Fitting a minibinder to a Clostridium helix-turn-helix domain protein

The site on this Clostridium helix-turn-helix domain protein mixes oily and aromatic side chains with charged ones, spread over helices and loops. A binder has to cover the nonpolar surface without crowding it or burying an unpaired charge. Here the candidate is a helical minibinder of 75 residues. All structures and binding effects below come from computation, not measurement.

Target: MSGKSFGSILKEMRENQGLSMHDLGKEVNISPGYVCRLETESRDNISMDYFSRLAKRLKMPASIILEIYPDCFVDDISGVIFTLDELIVHGNFIFAKKDSDIHIKLGLQRIVQELERHILCKTRESEARLLSEIDKFKDKY

Starting binder: SEEEIEEKLKSKFEIFQLVSEILKENGELTKSEISAFKSLFKSFEKAKSIEEKEKYIKKITKKIKMVLYRLKKRQ

The binder initially meets the target through helices 1 and 3. Each step makes changes to the binder and compares the result with the incumbent, the best design so far.

Problem: Do L18A and R70S improve binding, or are they a liability?

Solution: They are a predicted liability, and the starting design remains the incumbent. Binder Leu18, in helix 1, lies against target Phe51, Ser52, Lys56 and Ile65, while binder Arg70 has no lasting partner. The variant cannot be placed reliably, so its contacts are unknown. Shrinking leucine to alanine probably removes useful nonpolar surface, though the changes are not tested separately.

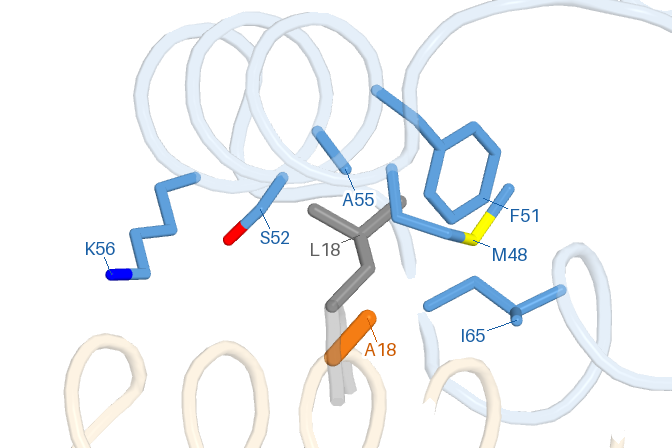
L18A near target Phe51, Ser52, Lys56 and Ile65, with the old side chain gray, the new one orange and target residues blue. Only one of the repeated predictions is pictured each time, with dashes for its possible hydrogen bonds; the text counts only contacts that most of the models share.

Problem: Classify the effect of E25I, L68F and Y69R on binding as increased, decreased or unchanged.

Solution: About unchanged in the prediction, so the incumbent stays. Binder Ile25 leans on target Lys56, which the glutamate only grazed. In helix 3, Phe68 keeps leucine's contact with target Leu66 and adds Ala62 and Ser63, while binder Arg69 finds no partner. The binder repositions, however, and loses contacts that include its Glu21 salt bridge to target Lys56. Gains and losses may cancel.

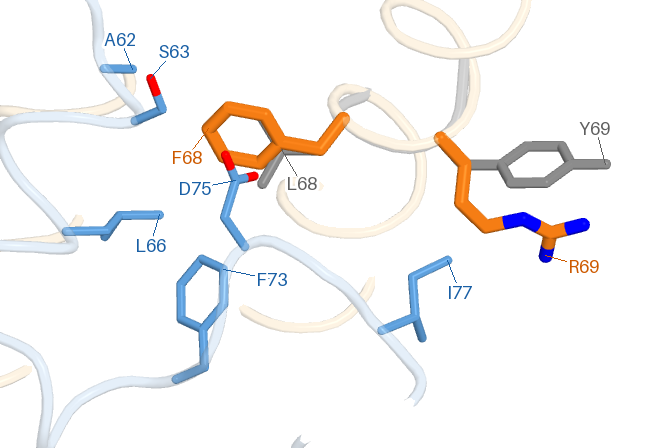
L68F and Y69R, shown with target Ala62, Ser63, Leu66 and Phe73.

Problem: Comment on whether K62I, K63L and M66E favour or disfavour binding.

Solution: They are predicted to do neither, and the incumbent stands. In helix 3, Ile62 trades lysine's Phe82 contact and Glu86 salt bridge for nonpolar contact with target Glu86 and His90. Binder Leu63 has no partner, and Glu66 gives up methionine's hold on target Phe82 and His90. The binder moves and its Glu14 reaches target Met48. The tie suggests that the lost contacts are replaceable.

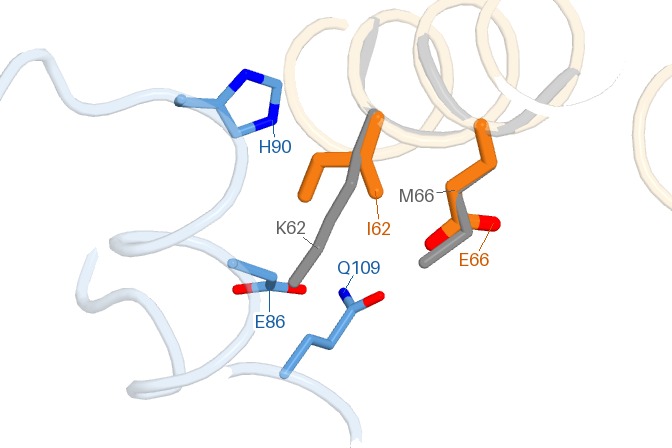
K62I and M66E beside target Glu86 and His90.

Problem: True or false: with S11R and I64V, the binder no longer binds as well as the incumbent.

Solution: False; it is predicted to bind better and becomes the incumbent. Binder position 11, in helix 1, has no steady partner as serine or arginine. Val64, in helix 3, only brushes target Leu66 and Phe73, as isoleucine did. Binder Glu14 gains contact with target Met48, but the contacts of the changed residues do not explain the improvement.

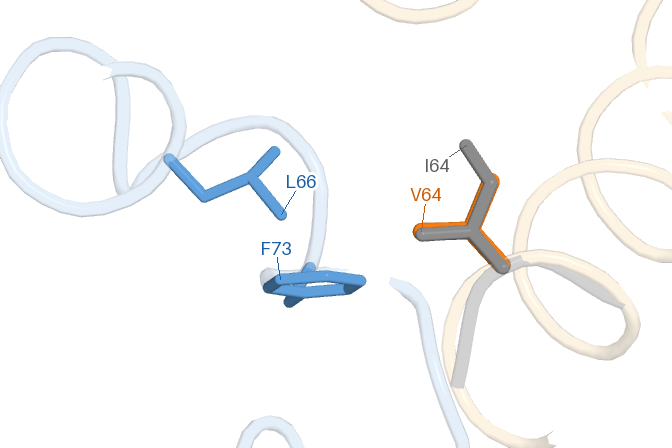
I64V near target Leu66 and Phe73.

Problem: Rank the variant with E21D and L68K against the incumbent: which binds more strongly?

Solution: The incumbent is predicted to bind more strongly and is kept. Binder Glu21 forms a salt bridge with target Lys56, but the shorter aspartate hardly reaches it. Binder Leu68 lightly touches target Ala62 and Leu66; lysine grazes only the latter and brings a charge near oily surface. Either change could be responsible.

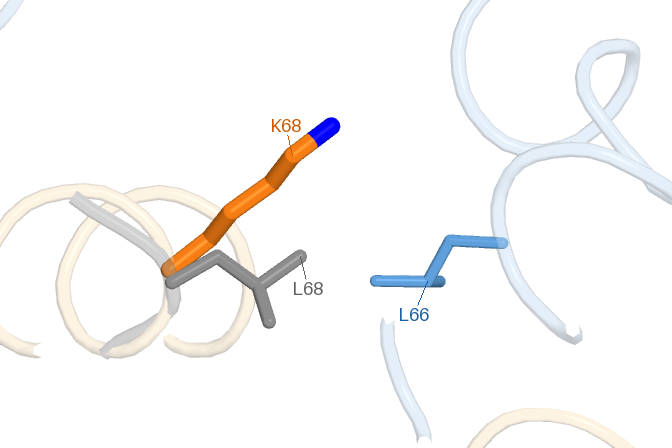
L68K next to target Leu66.

Problem: Suppose I15F and K65E are introduced. What happens to binding?

Solution: Predicted binding decreases, and both are dropped. Binder Ile15, in helix 1, sits against target Met48, Tyr69 and Cys72. Phenylalanine also reaches Phe51, Ile65 and Leu66, but binder Leu18 and Val19 lose target Ile65, and binder Phe16 loses Cys72. The ring may be wedging its neighbours away. In helix 3, the charge reversal at 65 swaps target Phe73 and Val80 for Phe82, which may also contribute.

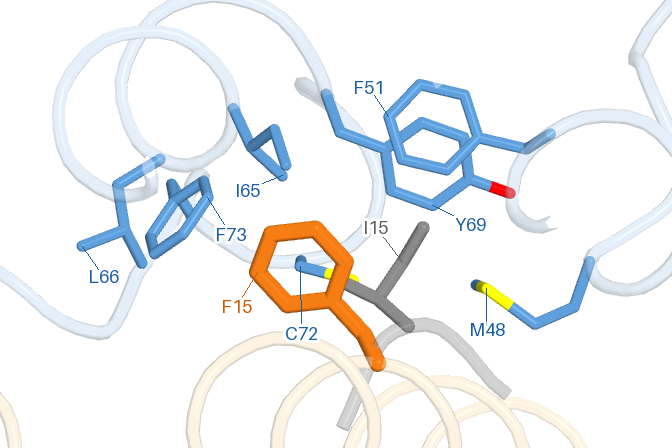
I15F among target Met48, Phe51, Ile65, Leu66, Tyr69 and Cys72.

Problem: Do R11L, E14D and L40F improve binding, or are they a liability?

Solution: They improve predicted binding, and all pass into a new incumbent. Where arginine had no partner, binder Leu11 rests on target Met48 and Tyr69, extending the oily face of helix 1. Binder Asp14 keeps glutamate's contact with Met48, and position 40, in helix 2, makes no steady contact before or after. Leu11 is the likeliest contributor, although it is not tested alone.

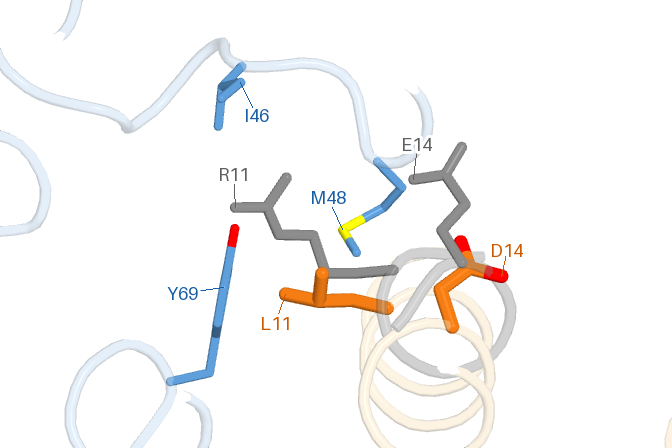
R11L and E14D beside target Met48 and Tyr69.

Problem: Classify the effect of K12H, F16H and L68R on binding as increased, decreased or unchanged.

Solution: Sharply decreased in the prediction, so the incumbent stays. Binder Lys12 and Phe16 both touch target Cys72, and binder Phe16 and Leu68 both meet target Phe73. No trustworthy arrangement emerges for the variant. Putting a polar histidine and a charged arginine around that aromatic ring plausibly spoils a nonpolar cluster.

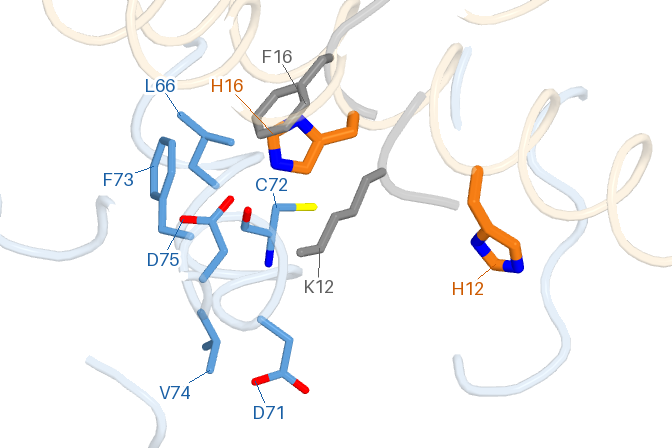
K12H and F16H with target Cys72 and Phe73.

Problem: Comment on whether S39M, T61N and M66L favour or disfavour binding.

Solution: They favour binding in the model, giving a new incumbent. In helix 3, Asn61 keeps threonine's contact with target Phe73, adds Val74 and hydrogen bonds to the Val74 backbone. An amide suits a loop with exposed backbone groups, so this may drive the gain. Binder Leu66 retains target Phe82 but lets go of Glu86 and His90, while position 39 has no steady partner either way. Target Cys72 gains contact with binder Leu11 and loses Phe16.

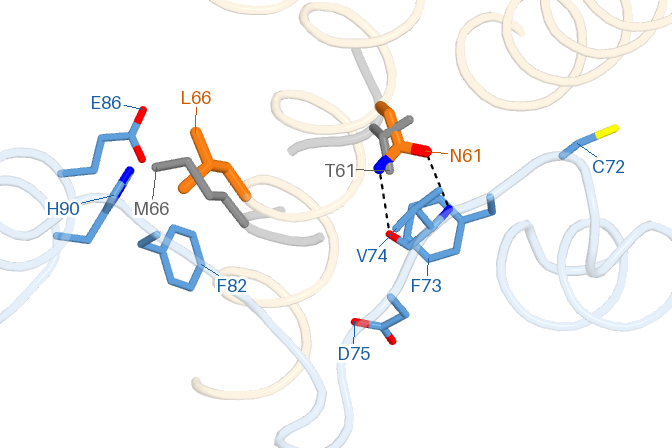
T61N and M66L with target Phe73, Val74, Phe82, Glu86 and His90.

Problem: True or false: with D14E, I15R and F16L, the binder no longer binds as well as the incumbent.

Solution: True; it is predicted to bind far less well and is discarded. Binder Asp14 touches target Met48, Ile15 nestles among target Met48, Phe51, Tyr69 and Cys72, and binder Phe16 meets target Phe73. The variant has no dependable placement. Glutamate has already served at 14, so suspicion falls on the bulky charge in the oily pocket at 15 and the missing ring at 16.

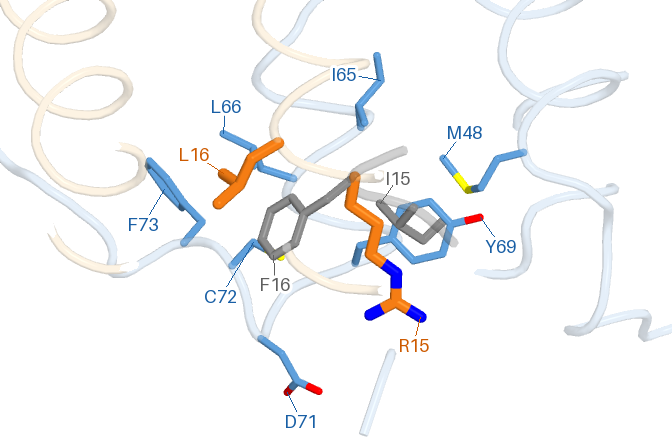
I15R and F16L near target Met48, Tyr69, Cys72 and Phe73.

Problem: Rank the variant with F16Y, K65S and L66T against the incumbent: which binds more strongly?

Solution: The incumbent, according to the prediction, so it stays. Binder Tyr16 touches target Cys72 and hydrogen bonds to its backbone, but leaves Phe73. The small, polar Ser65 and Thr66 make only glancing contacts, giving up target Phe73 and Phe82 respectively. As the binder resettles, its Asn61 also loses Phe73. The new hydrogen bond apparently cannot repay uncovering that ring.

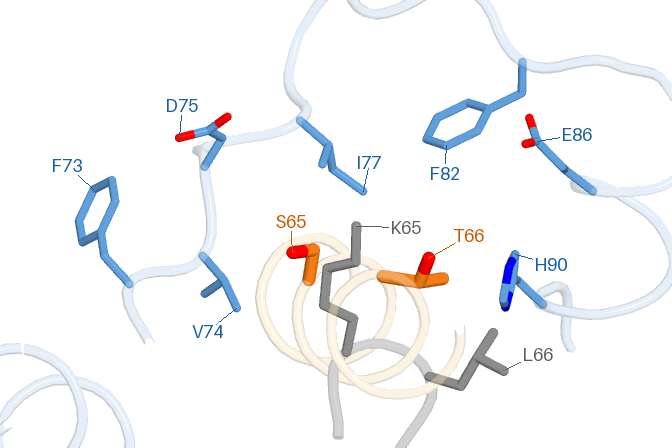
K65S and L66T near target Phe73, Ile77 and Phe82.

Problem: Suppose L11E and N61V are introduced. What happens to binding?

Solution: Predicted binding falls steeply, and neither is kept. Binder Leu11 covers target Met48, Tyr69 and Cys72, whereas the charged glutamate just skims Tyr69. Binder Val61 touches target Phe73 and Val80, but its side chain cannot hydrogen bond, and the link to Val74 disappears. Both losses probably matter, despite some new contacts elsewhere.

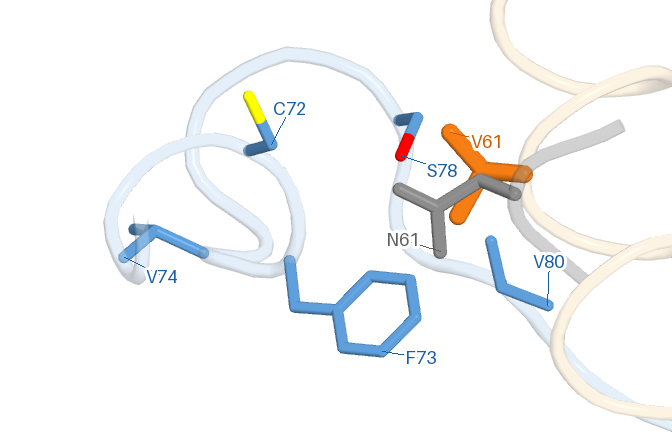
N61V with target Phe73, Val74 and Val80.

Problem: Do V19A and Y69F improve binding, or are they a liability?

Solution: They are a large predicted liability, and the incumbent remains. Binder Val19, in helix 1, spans target Ile65 and Leu66; alanine reaches only Leu66. Binder Tyr69 lies against target Phe82, but phenylalanine finds no lasting contact. The binder slides, and its Asn61 loses the bond to target Val74. Since binder position 69 accepted arginine in an earlier tie, a gap at 19 seems the likelier cause.

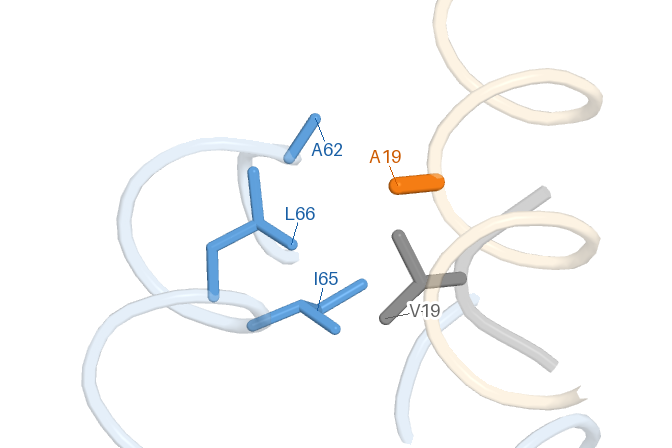
V19A facing target Ala62, Ile65 and Leu66.

Problem: Classify the effect of K12Y, L23Q and Y69W on binding as increased, decreased or unchanged.

Solution: Greatly decreased in the model, leaving the incumbent in place. Binder Lys12, Leu23 and Tyr69 touch target Cys72, Ala62 and Phe82 respectively. Glutamine makes an oily contact polar, and the larger rings may crowd their surroundings, but the variant's position is too uncertain to tell which matters.

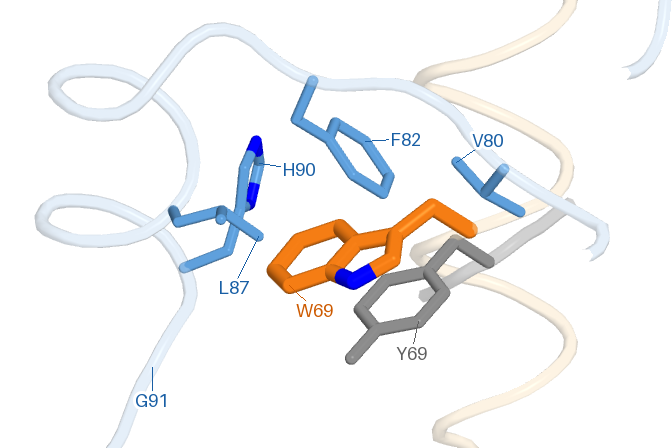
Y69W near target Val80, Phe82, Leu87 and His90.

Problem: Comment on whether I15W and K65F favour or disfavour binding.

Solution: They strongly disfavour predicted binding and are set aside. Binder Trp15 keeps target Met48, Phe51 and Cys72 but exchanges Tyr69 for Phe73, while binder Phe65 leaves Phe73 for Ile77. The binder is displaced, and its Leu11 loses target Met48, Tyr69 and Cys72. As with phenylalanine, a large ring at 15 seems to cost its neighbours their grip.

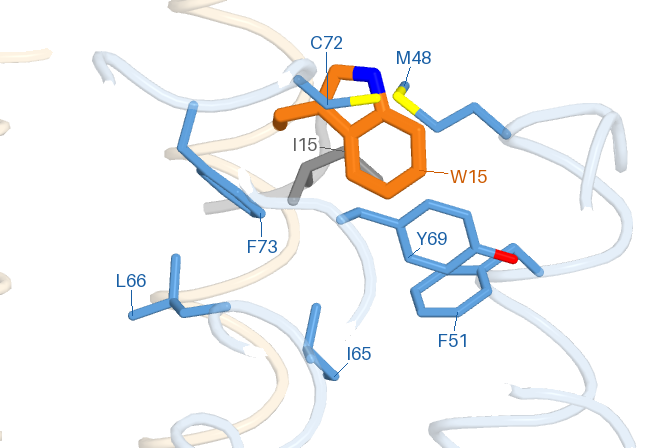
I15W among target Met48, Phe51, Tyr69, Cys72 and Phe73.

Problem: True or false: with I15V and K62G, the binder no longer binds as well as the incumbent.

Solution: False; it is predicted to bind better and takes over as incumbent. Binder Val15 holds target Met48, Tyr69 and Cys72, releasing only Phe51. Binder Gly62 gives up the salt bridge to target Glu86 and just brushes Ile77. Lost contacts do not explain a gain, but smaller residues may let the helices seat more comfortably, consistent with the trouble bulk brings at 15.

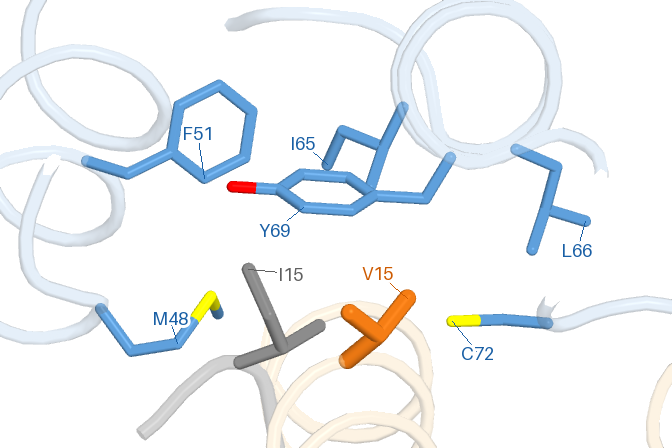
I15V among target Met48, Phe51, Tyr69 and Cys72.

Problem: Rank the variant with E25D and K59L against the incumbent: which binds more strongly?

Solution: Neither; they look equivalent in the prediction, so the incumbent is retained. Binder Asp25 loses glutamate's faint touch on target Lys56. Binder Lys59, in helix 3, meets target Phe82 and forms a salt bridge with Glu86, whereas leucine only grazes His90 as the binder adjusts. Pairing with Glu86 again appears dispensable.

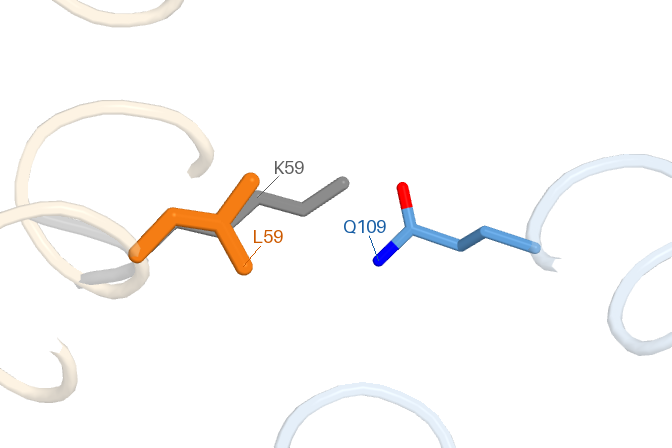
K59L shown with target Gln109.

That incumbent is the best design overall and is predicted to bind far better than the start, with a confidently modelled interface. It carries S11L, E14D, I15V, S39M, L40F, T61N, K62G, I64V and M66L.

Final binder: SEEEIEEKLKLKFDVFQLVSEILKENGELTKSEISAFKMFFKSFEKAKSIEEKEKYIKKINGKVKLVLYRLKKRQ

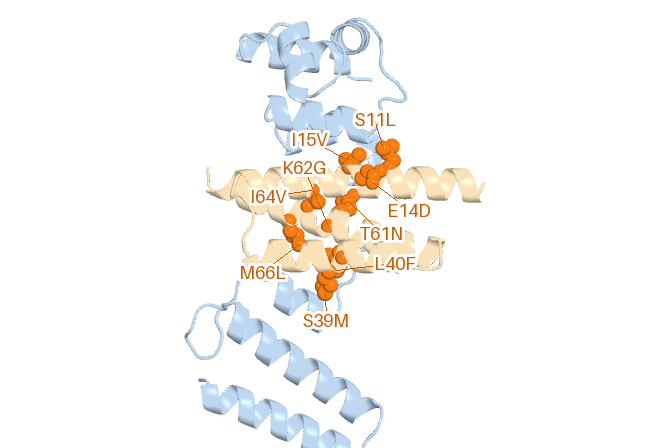
The final complex, with the target pale blue, the binder pale orange and side chains that differ from the start as orange spheres.

What does this target want? Most clearly, the predictions favour a well-fitted nonpolar face on binder helix 1. Leucine at 11 and a compact valine at 15 cover target Met48, Tyr69 and Cys72. Binder Leu18, Val19, Ile22 and Leu23 continue along target Phe51, Ile65 and Ala62, with binder Glu21 long enough to pair with target Lys56.

At the target's loop, the predictions favour surrounding Phe73 with binder Phe16, Val64 and Lys65, while binder Asn61 bonds to the backbone of target Val74. In the final model, binder Lys65 also pairs with target Asp75, and helix 2 joins in, with Met39 against target Glu86 and Phe40 against Phe82, Glu86 and His90. Salt bridges to Glu86 look optional.

Because changes come in groups, the cautions are inferences. In the binder, the predictions argue against large rings or arginine at 15, glutamate at 11, alanine at 18 or 19, positive charge at 68, and replacing Lys12, Phe16, Asn61 or Lys65 with the residues tried here.